# Designing an antibody against 6-carboxy-5,6,7,8-tetrahydropterin synthase

The starting design is an antibody Fv set against one helix and nearby loops of 6-carboxy-5,6,7,8-tetrahydropterin synthase from Pseudomonadota.

Target: MEIFVKFDFAASRRLTKLPEAHPCSRVHGHTFEVQITLVGEVDPSTGFMVDFSFVEQKLDDVKAVVDHRYLNDINGLENPTTEILAQWLWQYLSRDLSTLTTISVQEHYSRGVTYRGD

Starting design: VH: QVQLQQSGAELARPGASVKLSCKATGYSFKGMVIQWVKQRPGQGMEWIGAIVAGYGVTRYTQKFKGKATLTADKSSSTAFMQLRSLASEDSAVYYCARPPSEYSPNDFAYWGQGTTLTVSS VL: QAVVTQESALTTSPGETVTLTCRSSTGAVTEIIYTNWVQEKPDHLFTGLIGGTSNRFPGVPARFSGSLIGDKAALTITGAQTEDEAIYFCALMFNQKWVFGGGTKLTVL

Co-folded model of the target and the binder:
């Protein structure tokens, strides 16, 4: 069985590997929507697969690091493309979410990045 | 005290398979990551892989994909590692380890006593 | 694949403070690179000490502490004791996979 949990955060960034003429080379802001997918089995004694309160606490922990921040000031996000941000979030959450299978990050409703830990 | 009890020493021929066990006593197995580590003299410690007990999720170092298979039996609180196509380089001591709790699931807090595997022609 | 490097051997004396380090070939060890410190005493007696940067496991003496120093993970033993003579391994987690260092043999004279 797979479950998903979502959170969002707002942050500013600049993409440091682009030419100065490119708009994303300047500081700009996004609301990033993040979805994680966990895998597991339903516990027959409770009827639940996972404690959502535990998962949500770990999402709140990473949100406290990135929300309302300038991403480029965060170690590992010095060039914070959406691809690098997805990998960074994966590394952070994998410490506590042992069944994490997929992370998706959207900077826009029509496009995003999906990372599976490869 | 929490204990991980590993199966006894194994002697095997090249090409054979072996199944090593790691039994947790005195606690619940569910939600915990059981780690497997290989130690050879002069080669240091190699992480083989892990299984999330109760969920069946496995992870392996690339070197051990196809070599090792991790399983767990919830009812006996036992994790297993099967090694196939044994060769001389598979001779080592193999350890299992578990975290202190399900809330810190990836740690190597408690270790089994090790299982010595000898592969000889 | 990442290479994790530790001092091969260090010597200290009872009561002294000693620091063991753990370096990654991939770059600086930061708080998002999850770390474990493990002690091996004679006859294959393994005990976990520290998880993450600084979290001591239950029952581990307070003289053991973990930190980040410069680009490295560090294990500090404040007031070393003779029973601390052991081999100390660090392990770093990259993308849900672990790499162990070669281990540091600590001698307490």
């Amino acid at each position: 069985m797979e479950i998903f949990v979502k959170f969002d955060f707002a942050a500013s960034r600049r993409l440091t590997k682009l030419p100065e003429a490119h708009p994303c080379s300047r500081v700009h802001g996004h609301t990033f929507e993040v979805q994680i997918t966990l895998v597991g089995e339903v516990d027959p004694s409770t009827g639940f697969m996972v404690d959502f309160s535990f998962v949500e606490q770990k999402l709140d922990d990473v949100k406290a690091v990135v929300d309302h921040r300038y991403l480029n000031d965060i170690n590992g996000l010095e060039n914070p493309t959406t691809e690098i941000l997805a990998q960074w979030l994966w590394q952070y959450l994998s410490r506590d979410l042992s069944t994490l299978t997929t992370i998706s990050v959207q900077e826009h409703y029509s496009r995003g990045v999906t990372y599976r830990g490869d | 005290q929490v204990q991980l009890q590993q199966s006894g020493a194994e002697l095997a021929r090249p090409g054979a398979s072996v199944k090593l066990s790691c039994k947790a006593t005195g606690y619940s197995f569910k939600g915990m990551v059981i780690q497997w580590v290989k130690q050879r003299p002069g080669q240091g410690m190699e992480w083989i892989g892990a299984i999330v007990a109760g969920y069946g999720v496995t992870r392996y170092t690339q070197k051990f994909k196809g070599k090792a298979t991790l399983t767990a039996d919830k009812s006996s609180s036992t994790a297993f590692m099967q090694l196939r196509s044994l060769a001389s380089e598979d001779s080592a001591v193999y350890y299992c380890a578990r975290p202190p709790s399900e809330y810190s699931p990836n740690d190597f807090a408690y270790w089994g006593q090790g299982t010595t595997l000898t592969v000889s022609s | 694949q990442a290479v994790v490097t530790q001092e091969s051997a260090l010597t200290t004396s009872p009561g002294e403070t000693v620091t063991l380090t753990c370096r990654s070939s991939t770059g600086a060890v930061t708080e998002i690179i999850y770390t474990n410190w493990v002690q091996e005493k004679p006859d294959h007696l393994f005990t976990g000490l520290i998880g993450g940067t600084s979290n001591r496991f239950p029952g581990v003496p307070a003289r053991f502490s973990g930190s980040l120093i410069g680009d490295k993970a560090a294990l500090t033993i404040t007031g070393a004791q003779t029973e601390d003579e052991a081999i100390y391994f660090c392990a770093l987690m990259f993308n849900q996979k672990w790499v162990f260092g070669g281990g540091t043999k600590l001698t307490v004279l």

Numbering is sequential along each chain. The light chain lies along the target's Trp88–Arg95 helical stretch, while the heavy chain meets the helix end, Ser98, Thr99 and the Gly40–Asp43 segment. All structures and outcomes come from comparing computer predictions, with nothing measured. Each round modifies the best design so far, the parent.

## Round 1

Problem: Heavy Tyr55 rests on target Gly40 and Thr99; light Asn95 hydrogen-bonds to target Trp90, Gln91 and Gly117. Is predicted binding impaired by heavy Tyr55Asp with light Asn95Tyr?

Solution: Yes, impaired. No reliable pose emerges. Losing one ring's packing or crowding in another could be responsible.

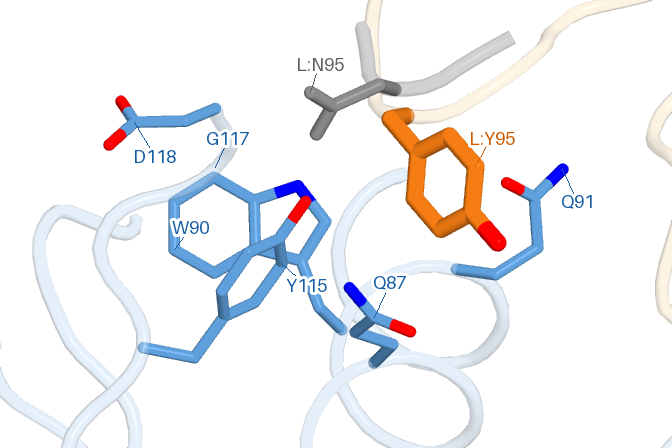
Light Asn95Tyr near target Trp90, Gln91 and Gly117, with the old side chain gray, the new orange and target residues blue. Only one of the repeated predictions is pictured each time, with dashes for its possible hydrogen bonds; the text follows the consensus of the predictions, so the two can differ.

## Round 2

Problem: Heavy Gly31 and Gly54 graze target Ser98 and Glu41, respectively. Following Gly31Ala and Gly54Ser, how does predicted binding compare with the parent's?

Solution: It is worse, and the placement is uncertain. One or both loops may need glycine's smallness or flexibility.

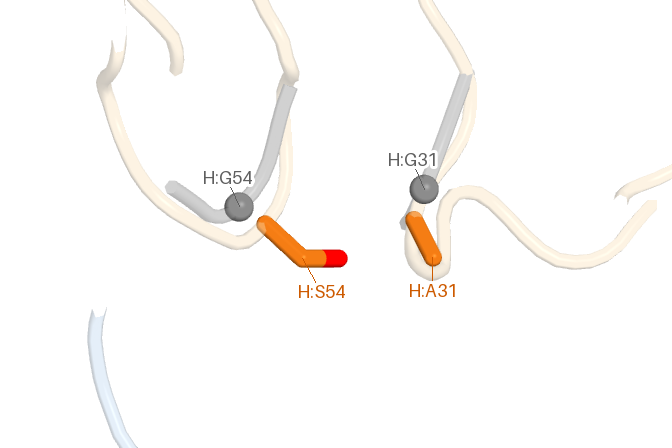
Heavy Gly31Ala and Gly54Ser, with no target residue close enough to draw.

## Round 3

Problem: Heavy Asn106, in CDR-H3, hydrogen-bonds to the backbone of target Ser94 and Arg95. Would discarding Asn106Asp mean missing a better predicted binder?

Solution: No, predicted binding declines, without a dependable pose. Asparagine can donate hydrogen bonds to carbonyls at a helix end, which aspartate would probably repel.

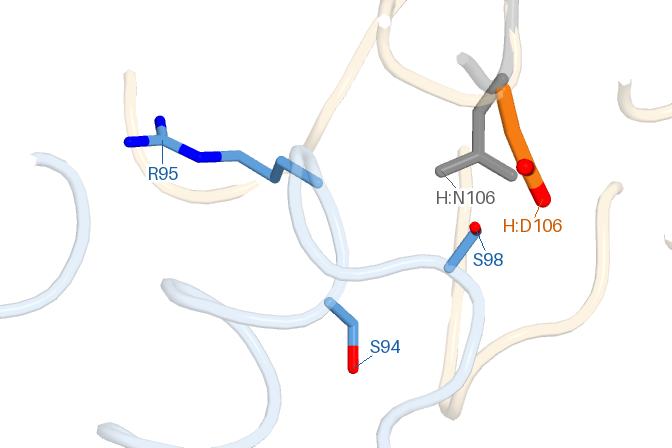
Heavy Asn106Asp, overlaid on the parent's pose, beside target Ser94, Arg95 and Ser98.

## Round 4

Problem: In CDR-L3, light Gln96 touches target Trp90 and hydrogen-bonds to Ser94; light Lys97 has no steady contact. How do Gln96Ser and Lys97Arg affect the computed favourability of binding?

Solution: It goes up greatly, making this the parent. Ser96 hydrogen-bonds to target Trp90 and Arg97 to the Gly117 backbone, both partners that light Asn95 gives up. Heavy Lys30 gains a salt bridge to target Glu41, and heavy Tyr55 reaches Val39. The short serine and far-reaching arginine may together seat the loop better.

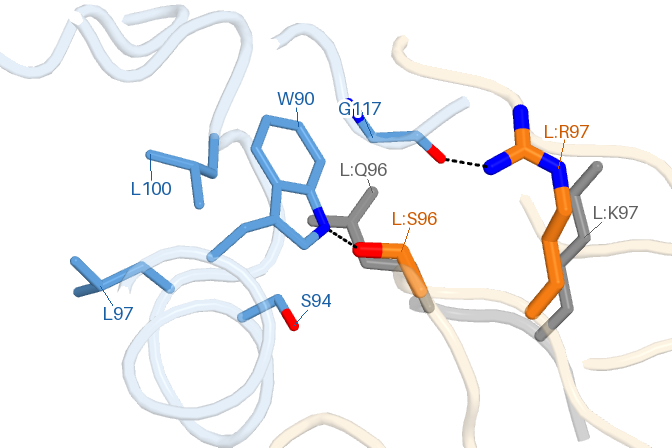
Light Gln96Ser and Lys97Arg near target Trp90, Ser94 and Gly117.

## Round 5

Problem: Heavy Lys30, in CDR-H1, forms a salt bridge with target Glu41. True or false: Lys30Arg is predicted to bind less tightly than the parent.

Solution: True. Arg30 instead hydrogen-bonds to the Glu41 backbone and touches Asp43. Heavy Tyr55 trades target Val39 for a hydrogen bond to the Met49 backbone. Lysine apparently fits the Glu41 pairing better.

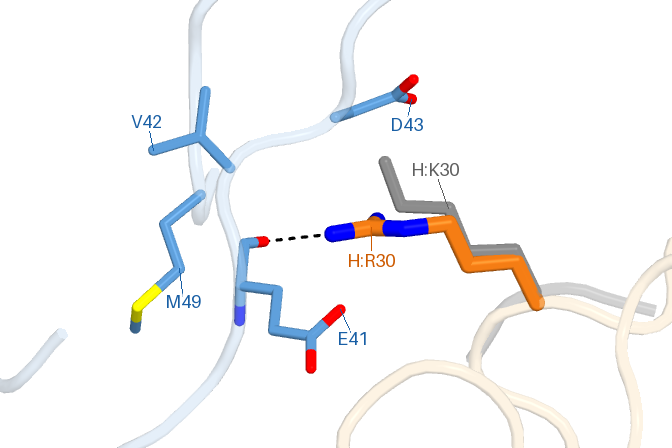
Heavy Lys30Arg near target Glu41, Asp43 and Met49.

## Round 6

Problem: Heavy Val52 sits against target Ser98 and Thr99, and light Thr30 against Asn75. Are heavy Val52Leu and light Thr30Ser expected to increase affinity?

Solution: No; a large decrease is expected, and no trustworthy pose appears. Leucine may crowd the target loop, or serine may offer too little surface.

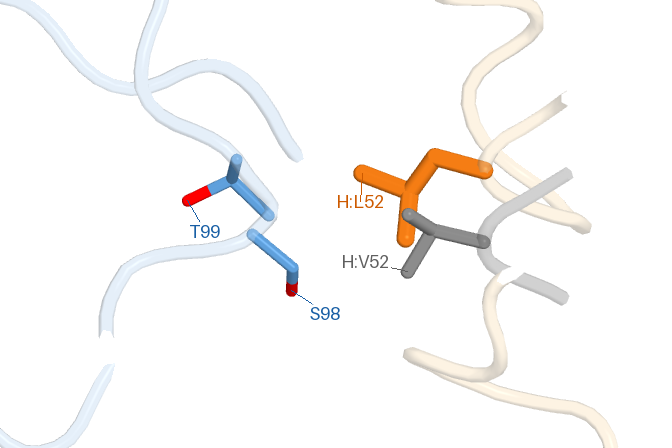
Heavy Val52Leu beside target Ser98 and Thr99.

## Round 7

Problem: Heavy Lys30 pairs with target Glu41, while heavy Gly56 has no lasting contact. Is modelled binding impaired by Lys30Arg with Gly56Asp?

Solution: Yes. Arg30 forms a salt bridge with target Asp43, Asp56 finds no partner, and heavy Tyr55 again loses Val39. Arginine alone could explain the decline, leaving aspartate's effect unclear.

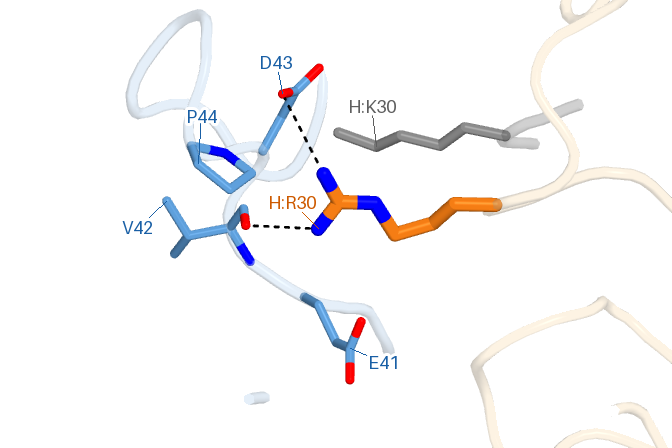
Heavy Lys30Arg near target Glu41 and Asp43.

## Round 8

Problem: Heavy Ser101, in CDR-H3, makes no steady target contact. Following Ser101Asn, how does predicted binding compare with the parent's?

Solution: It is comparable, so the parent stays. Asn101 also lacks a partner, which probably explains the tolerance.

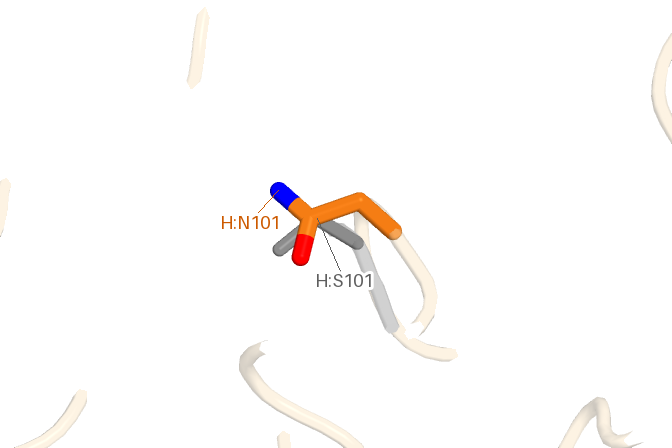
Heavy Ser101Asn, with no target residue within drawing range.

## Round 9

Problem: Heavy Tyr103 leans on target Phe54. Would passing over Tyr103Asp mean missing a better predicted binder?

Solution: No, predicted binding is about the same, and the change is not kept. Asp103 only brushes target Asp96, suggesting that the aromatic contact contributes little.

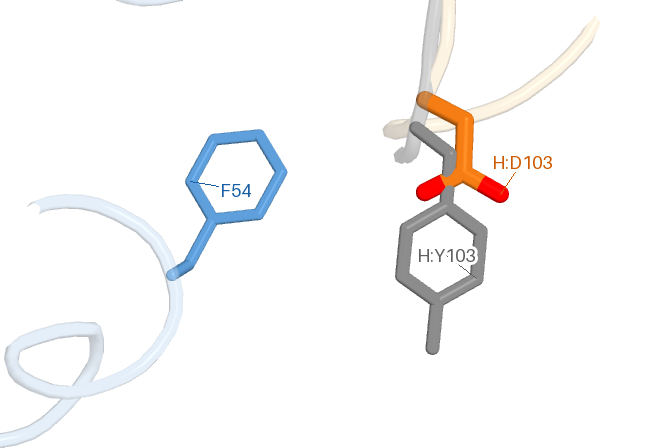
Heavy Tyr103Asp with target Phe54.

## Round 10

Problem: Heavy Met32 has no stable contact; light Arg97 hydrogen-bonds to the backbone of target Gly117. How do heavy Met32Glu and light Arg97Lys affect the computed favourability of binding?

Solution: It goes down. Neither new residue engages the target steadily. The lost hydrogen bond is a plausible cause, though glutamate could also unsettle CDR-H1.

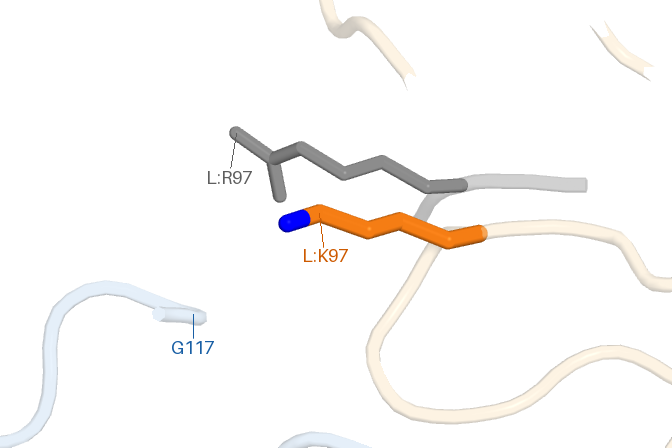
Light Arg97Lys near target Gly117.

## Round 11

Problem: Light Thr30 touches target Asn75; light Asn95 hydrogen-bonds to Tyr115 and, through its backbone, Gln91. True or false: Thr30Leu with Asn95Met is predicted to bind less tightly than the parent.

Solution: False; it is predicted to bind more tightly and becomes the parent. Leu30 still touches Asn75. Met95 keeps the backbone bond and nestles against target Gln87, Trp90, Gln91 and Tyr115. A flexible, nonpolar chain plausibly suits this partly aromatic surface, though leucine may contribute too.

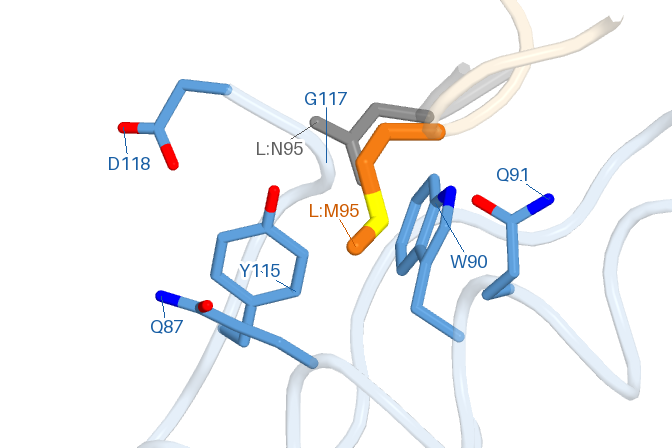
Light Asn95Met among target Gln87, Trp90, Gln91 and Tyr115.

## Round 12

Problem: Light Tyr34, in CDR-L1, lies against target Arg95. Is Tyr34Asp expected to increase affinity?

Solution: Yes, an increase is expected, and this becomes the parent. Asp34 still contacts Arg95, and heavy Tyr55 gains contact with target Glu41. Negative charge beside arginine probably helps, although no salt bridge appears.

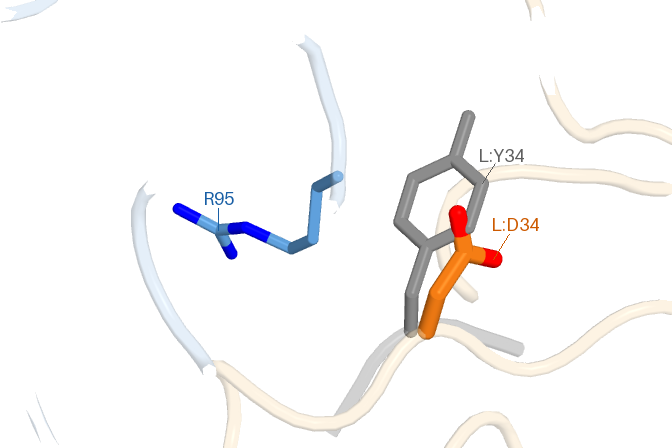
Light Tyr34Asp beside target Arg95.

## Round 13

Problem: Heavy Pro99 has no steady contact; light Met95 fits against target Gln87, Trp90, Gln91 and Tyr115. Is predicted binding impaired by heavy Pro99Asn with light Met95Asn?

Solution: Yes, severely. Asn95 hydrogen-bonds to Gln91 and Tyr115 but loses methionine's packing, and heavy Lys30 loses its salt bridge. Asn99 finds no partner, yet removing proline may also loosen CDR-H3.

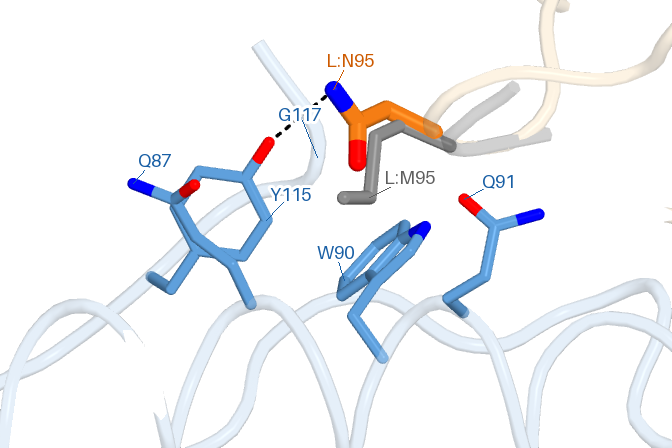
Light Met95Asn near target Gln87, Trp90, Gln91 and Tyr115.

## Round 14

Problem: Heavy Arg59 hydrogen-bonds to the backbone of target Ser98 and Leu100, and light Ser96 to Trp90. Following heavy Arg59His and light Ser96Gln, how does predicted binding compare with the parent's?

Solution: It is far worse. His59 reaches only Ser98, while Gln96 leaves Trp90 for Ser94 and the Leu97 and Ser98 backbone. Heavy Pro105 loses target Ser98, and heavy Asn106 loses Ser94. Shorter histidine, longer glutamine or both may disturb the fit.

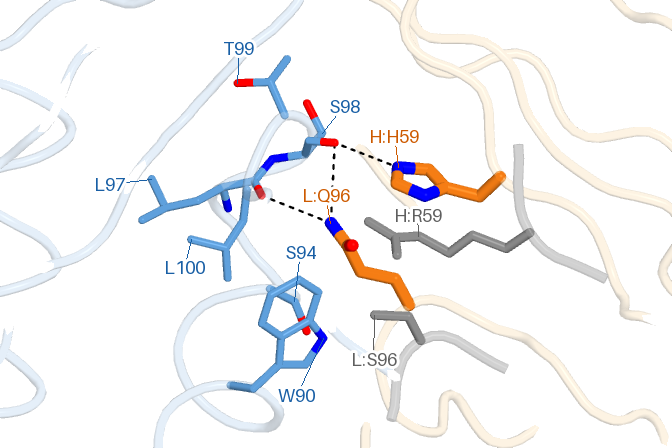
Light Ser96Gln and heavy Arg59His near target Trp90, Ser94, Ser98 and Leu100.

## What the target wants

The best design comes from round 12 and carries light Thr30Leu, Tyr34Asp, Asn95Met, Gln96Ser and Lys97Arg. It is predicted to bind far better than the start, with a confidently modelled interface.

Final design: VH: QVQLQQSGAELARPGASVKLSCKATGYSFKGMVIQWVKQRPGQGMEWIGAIVAGYGVTRYTQKFKGKATLTADKSSSTAFMQLRSLASEDSAVYYCARPPSEYSPNDFAYWGQGTTLTVSS VL: QAVVTQESALTTSPGETVTLTCRSSTGAVLEIIDTNWVQEKPDHLFTGLIGGTSNRFPGVPARFSGSLIGDKAALTITGAQTEDEAIYFCALMFMSRWVFGGGTKLTVL

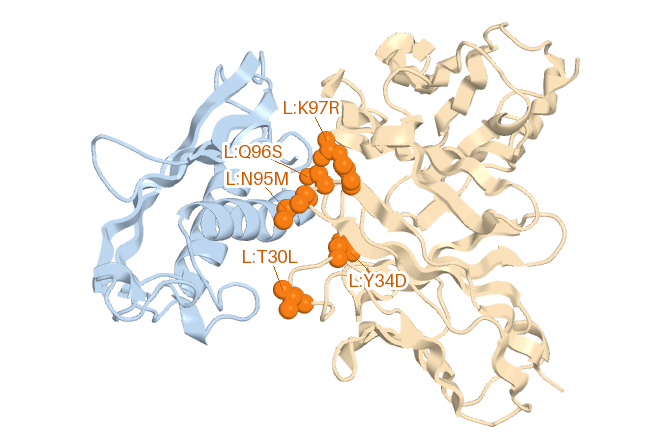
The final complex, with the target pale blue, the binder pale orange and changed side chains as orange spheres.

On the light chain, the predictions favor flexible, nonpolar Met95 against target Trp90 and Tyr115, small Ser96 bonding to Trp90, Arg97 reaching Gly117, and acidic Asp34 beside target Arg95. Light Ile32 and Leu30 supply nonpolar packing against the helix and Asn75, respectively.

On the heavy chain, they favor keeping Lys30 for target Glu41, hydrogen-bond donors Asn106 and Arg59 for the backbone at and beyond the helix end, and compact Val52 and aromatic Tyr55 against Thr99. Heavy positions 101 and 103 tolerate the changes tried.

The predictions most clearly disfavor heavy Asn106Asp and Lys30Arg. Replacing heavy Gly31, Gly54 or Pro99, enlarging heavy Val52, or placing tyrosine at light 95 also looks risky, though each occurs only alongside another change.